The target is the co-chaperone DjlA N-terminal domain-containing protein from a Planctomycetaceae bacterium.

Target sequence: MDKQQTVDYLVNIYAVIAADGEVERSETRVFEVIAREIGAGFFERKKAIEAYKESQATATLTGRWSEKVRNLEDMLFAAYCSGSLAPDEKEIIVTQARVLGIEKEQLTVIKTEAKQRFDALR

Starting minibinder: EEEEEREERKLRKFLSLLSLIIYYIFRDSGGDAEEAAESFLKFVRILVEVLASEDYEYDEDVLAD

In silico complex, binder last:
């Protein structure tokens, strides 16, 4: 991914983390873990947070199908790490799946994978 | 004719879902056959549900427990 795609990716993660308003320290750690995994530097992370705070909206992620799949997987993973899937988080994730062109059956599979990742942490 | 269209949509949904499952199997297993088989078994229930399901609206129920 280029730098703008990386920023857009992280905007979507932060949107889930910030869905209930206040961002906890544990949620900030999840954001930073995901950012590190995709190779995002300090500036991409800061820019994503600033962009979300300004727009209060998810970003349209351009790129490969696999990057869109991974973005949704990481959004679900972040939601699980913050607790159960809250209604606000579900709405954000379902809306983003529609924007990314991910079908509902595919989203169910992606959810299963994210849940497995979360369960493996415990 | 309607029945043929329903069967075609069902096949497309199945193939789309299978493509995603194959992607995850390869990603997660690293090419190990026993891990790939275990990974596939975890998705079997979703495949069965797709084969049994009627068309329903894309909504928040897709993320229900």
């Amino acid at each position: 991914m280029d730098k703008q795609q990386t920023v857009d990716y992280l905007v979507n993660i932060y949107a889930v983390i910030a869905a209930d308003g206040e961002v906890e320290r544990s949620e900030t750690r999840v954001f930073e873990v995901i950012a590190r995994e995709i190779g995002a530097g300090f500036f991409e992370r800061k820019k994503a947070i600033e962009a979300y705070k300004e727009s209060q909206a998810t970003a349209t992620l351009t790129g490969r199908w696999s990057e869109k799949v991974r973005n949704l997987e990481d959004m679900l993973f972040a939601a699980y790490c913050s607790g159960s899937l809250a209604p606000d988080e579900k709405e954000i994730i379902v809306t983003q799946a529609r924007v990314l062109g991910i079908e509902k059956e595919q989203l169910t599979v992606i959810k299963t994978e994210a849940k497995q990742r979360f369960d493996a942490l415990r | 004719e309607e029945e043929e269209e329903r069967e075609e949509r069902k096949l497309r949904k199945f193939l789309s879902l299978l493509s995603l499952i194959i992607y995850y199997i390869f990603r997660d297993s690293g090419g190990d056959a026993e891990e790939a088989a275990e990974s596939f078994l975890k998705f079997v229930r979703i495949l069965v549900e797709v084969l049994a399901s009627e068309d329903y609206e894309y909504d928040e129920d897709v993320l229900a427990d």

All structures and outcomes here are computed predictions, with no experiment behind them.

## Variant 1: Asp28

With asparagine in place of the binder's Asp28, predicted affinity is essentially unchanged. The aspartate sits near another negative charge, target Glu113, whereas the neutral amide hydrogen-bonds to it. This favorable-looking chemistry brings no clear gain, so the starting design remains the running best.

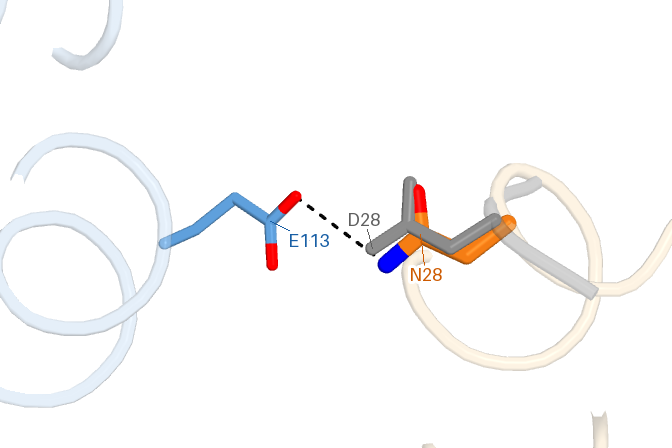
Asparagine (new side chain, orange) in place of Asp28 (old, gray), beside target Glu113 (blue). In every panel, a dashed line is a polar contact in that particular model; the text counts only contacts that most of the models share.

## Variant 2: Ala64 and Asp65

Leucine in place of Ala64 and glutamate in place of Asp65, in the binder's tail, leave the modelled interface about as good as before. Position 64 keeps its backbone hydrogen bond to target Lys111, position 65 stays peripheral, and binder Leu63 loses touch with target Leu76 and Lys111. Neither edit is kept.

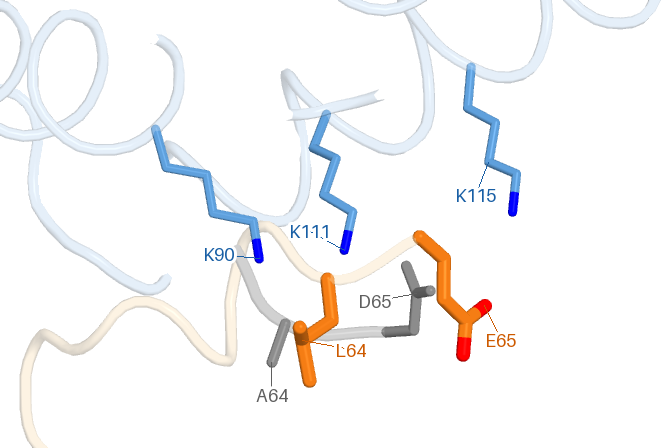
Leucine at 64 and glutamate at 65, with target Lys90, Lys111 and Lys115.

## Variant 3: Leu20

Threonine in place of Leu20, in the binder's first helix, ranks level with the running best. Leucine rests against target Trp65, Val69, Gln106, Val109 and Ile110. The smaller threonine gives up Val69 and Ile110 but hydrogen-bonds to Gln106, perhaps an even trade. Leucine stays.

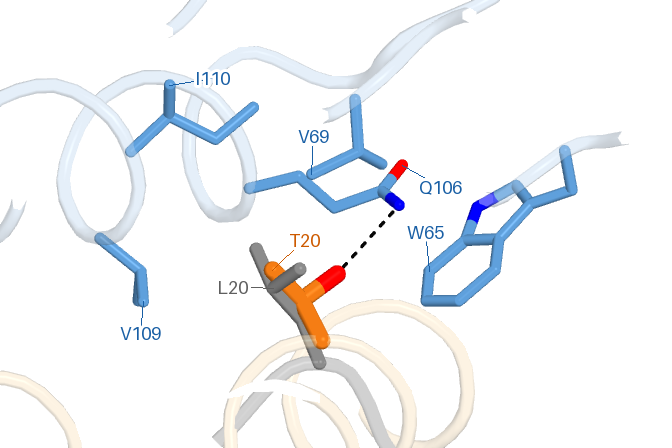
Threonine at 20, among target Trp65, Val69, Gln106, Val109 and Ile110.

## Variant 4: Leu17 and Leu63

Given phenylalanine in place of Leu17 and valine in place of Leu63, the binder is predicted to bind worse. Leu17 lies against target Glu105 and Val109, and Leu63 fills a largely hydrophobic site including target Leu76, Ile93, Val94 and Leu107. The variant cannot be placed reliably, so crowding at 17 and underfilling at 63 are only guesses. Both leucines stay.

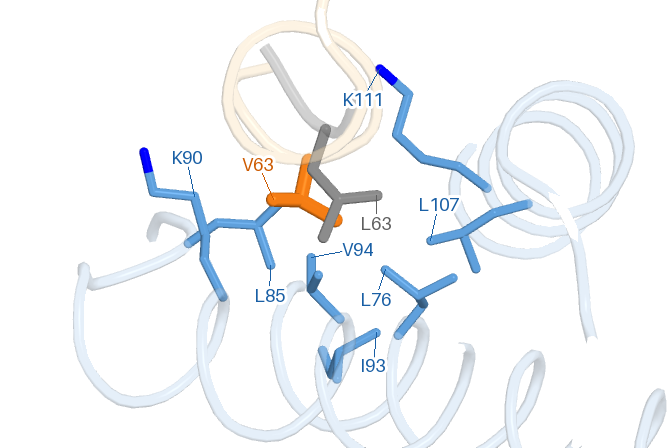
Valine at 63, with target Leu76, Ile93, Val94 and Leu107.

## Variant 5: Phe43

Tyrosine in place of Phe43, in the binder's second helix, improves the modelled interface. Phenylalanine leans on target Val109 and Thr112, while tyrosine instead hydrogen-bonds to target Glu113, probably through its added hydroxyl. Binder Asp55 also gains a salt bridge to target Lys104, though some packing elsewhere goes. This becomes the running best.

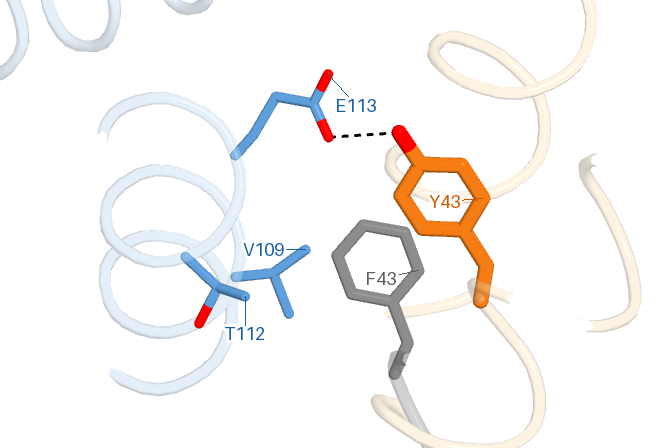
Tyrosine at 43, with target Val109, Thr112 and Glu113.

## Variant 6: Ser19 and Tyr24

Predicted affinity decreases with glutamate in place of Ser19 and leucine in place of Tyr24. Position 19 only grazes the target either way. Tyr24 hydrogen-bonds to target Glu73 and covers Val109 and Glu113, but leucine retains only the Glu113 contact, making it the likelier cause. Both edits are dropped.

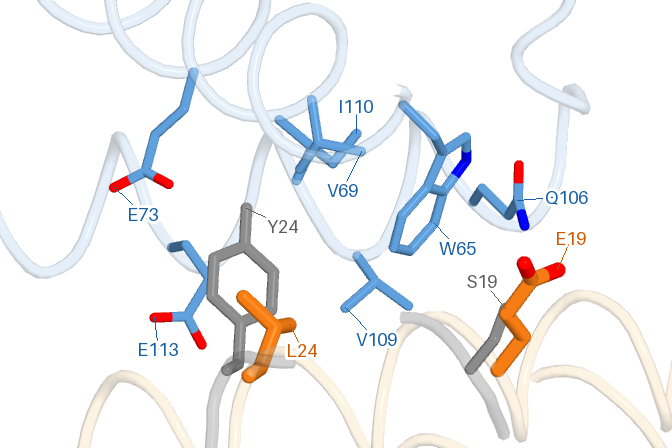
Glutamate at 19 and leucine at 24, with target Trp65, Glu73, Gln106, Val109 and Glu113.

## Variant 7: Asp28

Proline in place of Asp28 ranks far lower and is discarded. It removes the negative charge near target Glu113, but no dependable model of the complex emerges. Since asparagine is tolerated here, the likely problem is that proline, lacking a backbone NH, disrupts the binder's first helix.

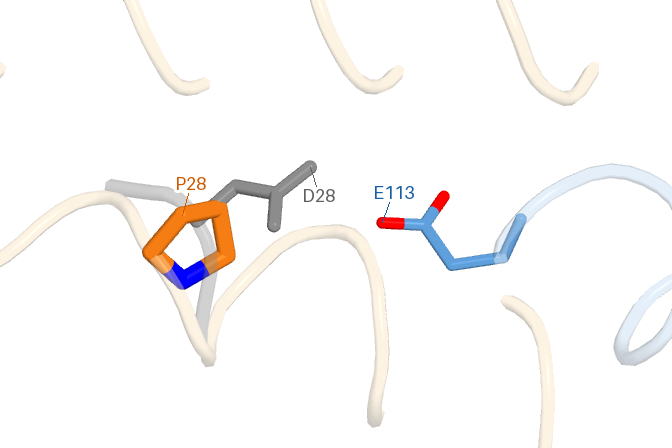
Proline at 28, with target Glu113.

## Variant 8: Ser16 and Leu20

With alanine in place of Ser16 and isoleucine in place of Leu20, the binder is predicted to bind more tightly. Alanine preserves the backbone hydrogen bond to target Gln106 and nestles against Glu103 and Gln106. Isoleucine touches the same target residues as leucine, and binder Ser19 gains a hydrogen bond to Gln106. A snugger helix may explain the gain, which belongs to the pair. Both enter the running best.

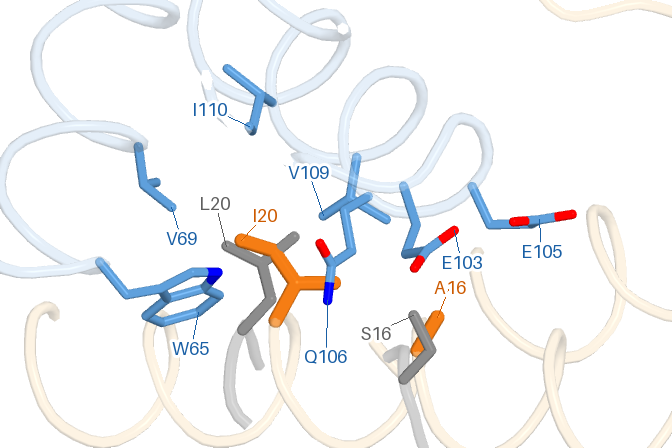
Alanine at 16 and isoleucine at 20, with target Trp65, Val69, Glu103, Gln106, Val109 and Ile110.

## Variant 9: Glu60 and Ala64

The modelled interface deteriorates with tyrosine in place of Glu60 and serine in place of Ala64. Tyrosine removes a like-charge pairing with target Glu91 but also loses that contact, keeping only Lys90. Serine retains the backbone bond to target Lys111. Lost packing, including binder Tyr58 against target Ile102, may be responsible. Neither edit is kept.

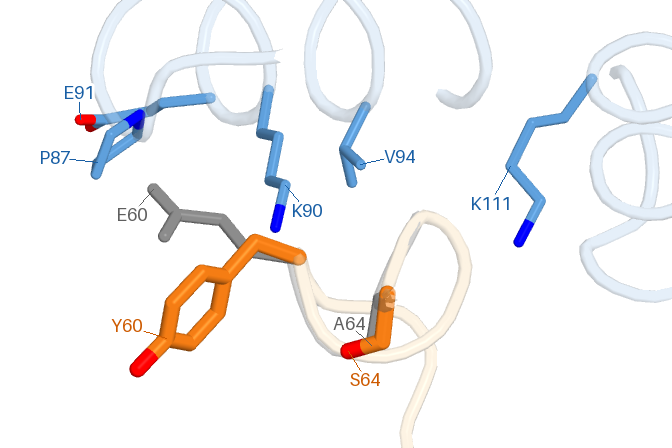
Tyrosine at 60 and serine at 64, with target Lys90, Glu91 and Lys111.

## Variant 10: Ser19 and Glu60

Predicted affinity increases with glutamate in place of Ser19 and threonine in place of Glu60. Glutamate keeps the hydrogen bond to target Gln106 and adds contact with Trp65, more than it does in variant 6, where the surrounding residues differ. Threonine stays against target Lys90 and Glu91 without the charge repulsion. Either could help, and both join the running best.

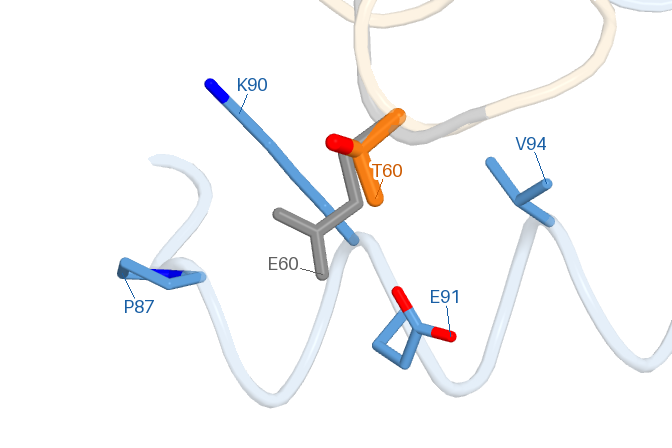
Threonine at 60, with target Pro87, Lys90, Glu91 and Val94.

## Variant 11: Val50 and Val62

Isoleucine in place of Val50, together with alanine in place of Val62, ranks higher. The longer isoleucine settles against target Thr108, which valine scarcely reaches. Alanine trades contact with target Leu107 for a backbone hydrogen bond to Thr108, perhaps because a smaller side chain lets the tail approach. The pair is carried forward as the running best.

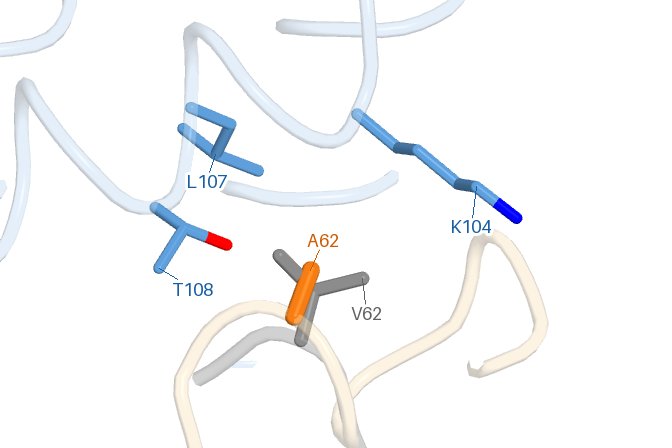
Alanine at 62, with target Lys104, Leu107 and Thr108.

## Variant 12: Ser53

With aspartate in place of Ser53, the binder is predicted to bind much more weakly. Neither residue makes lasting contact with the target, yet binder Asp55 loses its salt bridge to target Lys104, and binder Tyr58 leaves target Val94. The added charge may reshape this already acidic loop. Serine stays.

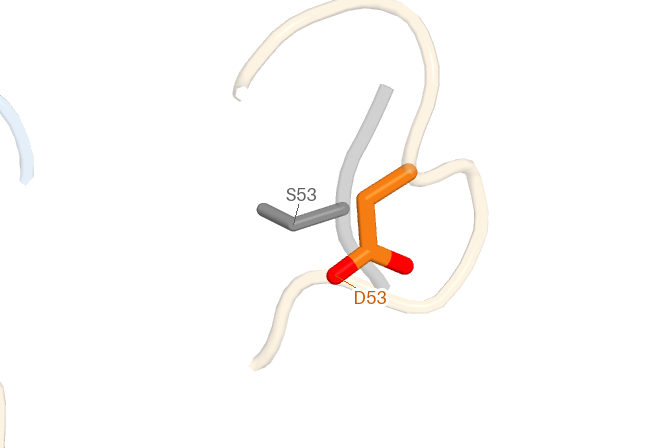
Aspartate at 53, with no target residue near enough to draw.

## Variant 13: Asp28 and Leu47

Leucine in place of Asp28 and alanine in place of Leu47 rank lower. Leucine only brushes target Glu113, while binder Arg27 loses its salt bridge to that residue and sits near the like-charged target Arg117. Position 47 has no stable target contact either way, though shrinking it might loosen the binder's fold. Both edits are dropped.

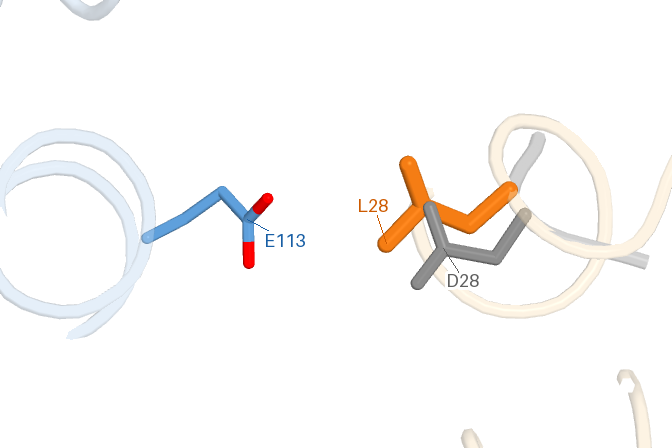
Leucine at 28, with target Glu113.

## Variant 14: Tyr56 and Asp59

The binder is predicted to bind worse with aspartate in place of Tyr56 and glycine in place of Asp59. Tyr56 lies along target Lys104 and hydrogen-bonds to it and to Thr108. Aspartate hardly reaches Lys104, despite the opposite charge. Position 59 remains marginal, but binder Tyr58 loses target Ala97 and Ile102, suggesting a less well-seated loop. The running best stands.

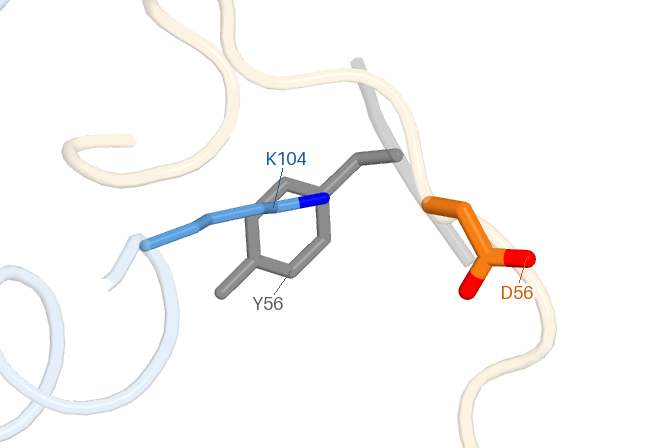
Aspartate at 56 near target Lys104, with the old binder overlaid on the new pose.

## Variant 15: Leu15 and Ile46

With arginine in place of Leu15 and valine in place of Ile46, the modelled interface deteriorates. Position 15 does not engage the target in either form. Ile46 rests on target Thr112, which the shorter valine only skims. That may explain the loss, although arginine could act through the binder's fold. Neither is kept.

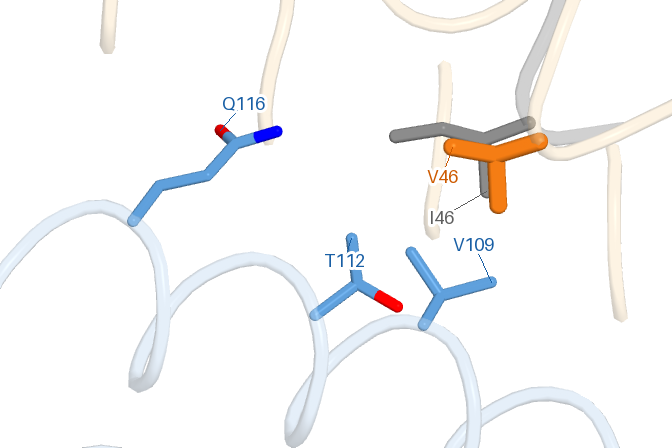
Valine at 46, with target Val109, Thr112 and Gln116.

## Variant 16: Glu19 and Tyr24

Predicted affinity decreases sharply with leucine in place of Glu19 and lysine in place of Tyr24. Leucine still touches target Trp65 but cannot hydrogen-bond to Gln106. Lysine forms a salt bridge with target Glu73 but abandons Val109, and binder Arg27 loses its bridge to target Glu113. The new ion pair apparently cannot cover these losses, and both edits are discarded.

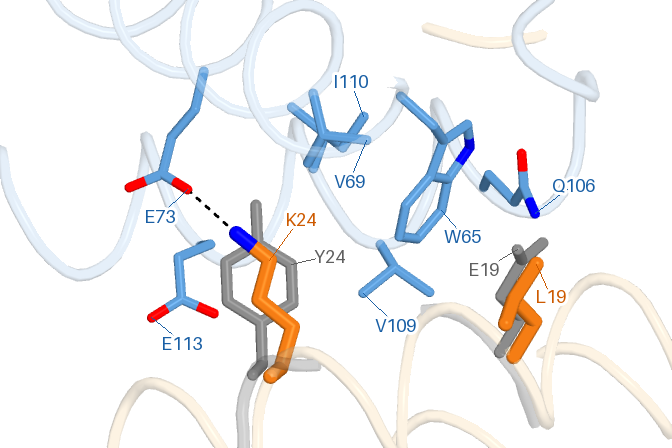
Leucine at 19 and lysine at 24, with target Trp65, Glu73, Gln106, Val109 and Glu113.

## Variant 17: Ile50 and Ala64

Serine in place of Ile50 and tryptophan in place of Ala64 rank far lower. Tryptophan spreads over the target site used by binder Leu63, including Leu76, Ile93 and Val94, but loses alanine's backbone bond to Lys111. Serine lets go of target Thr108, and the salt bridges from binder Arg27 to target Glu113 and binder Asp55 to target Lys104 disappear. These losses seem to outweigh the new packing, and neither edit is kept.

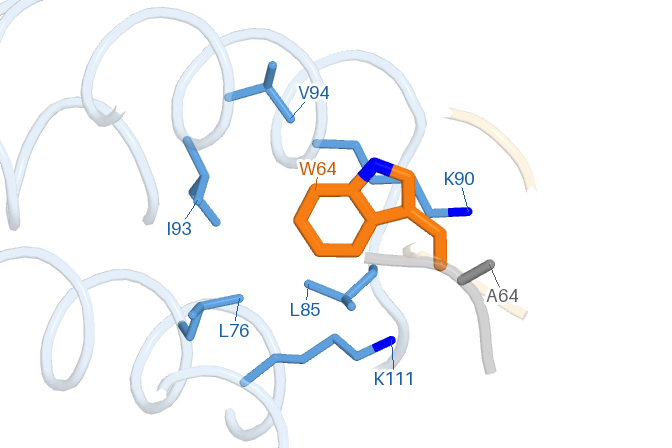
Tryptophan at 64, with target Leu76, Leu85, Lys90, Ile93, Val94 and Lys111.

## What the target wants

The overall best is variant 11, which ranks far higher than the start and has a confidently predicted interface. It carries the edits Ala16, Glu19, Ile20, Tyr43, Ile50, Thr60 and Ala62.

Final sequence: EEEEEREERKLRKFLALLEIIIYYIFRDSGGDAEEAAESFLKYVRILVEILASEDYEYDTDALAD

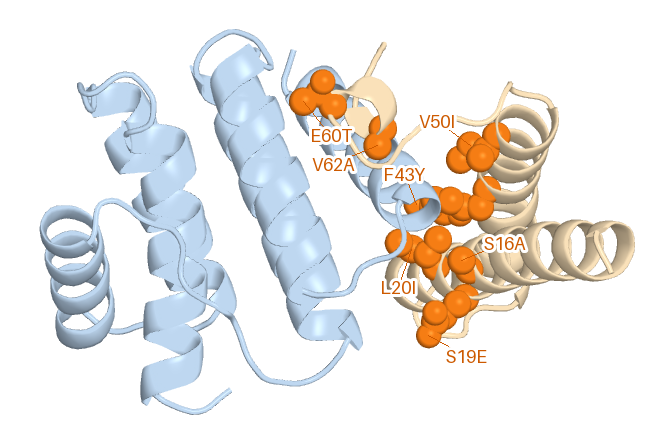
The final complex, with the target pale blue, the binder pale orange and changed side chains as orange spheres.

In the binder's first helix, the predictions favor a small residue at 16 and a hydrogen-bonding one at 19 beside target Gln106, with a branched aliphatic at 20 against target Trp65, Val69, Val109 and Ile110. Binder Tyr24, Arg27, Lys42 and Tyr43 meet the acidic patch of target Glu73 and Glu113 with hydroxyls and positive charges. Isoleucines at 46 and 50 reach target Thr112 and Thr108.

In the tail, the favored designs keep Asp55, Tyr56 and Tyr58 around target Lys104, a small neutral residue at 60, and Leu63 in the hydrophobic site. Alanines flank that leucine, their backbones bonded to target Thr108 and Lys111.

The predictions disfavor proline at 28 and aspartate at 53. On the weaker evidence of paired edits, they also argue against replacing Tyr24 or Tyr56, shortening residues 46, 50 or 63, and putting tryptophan at 64.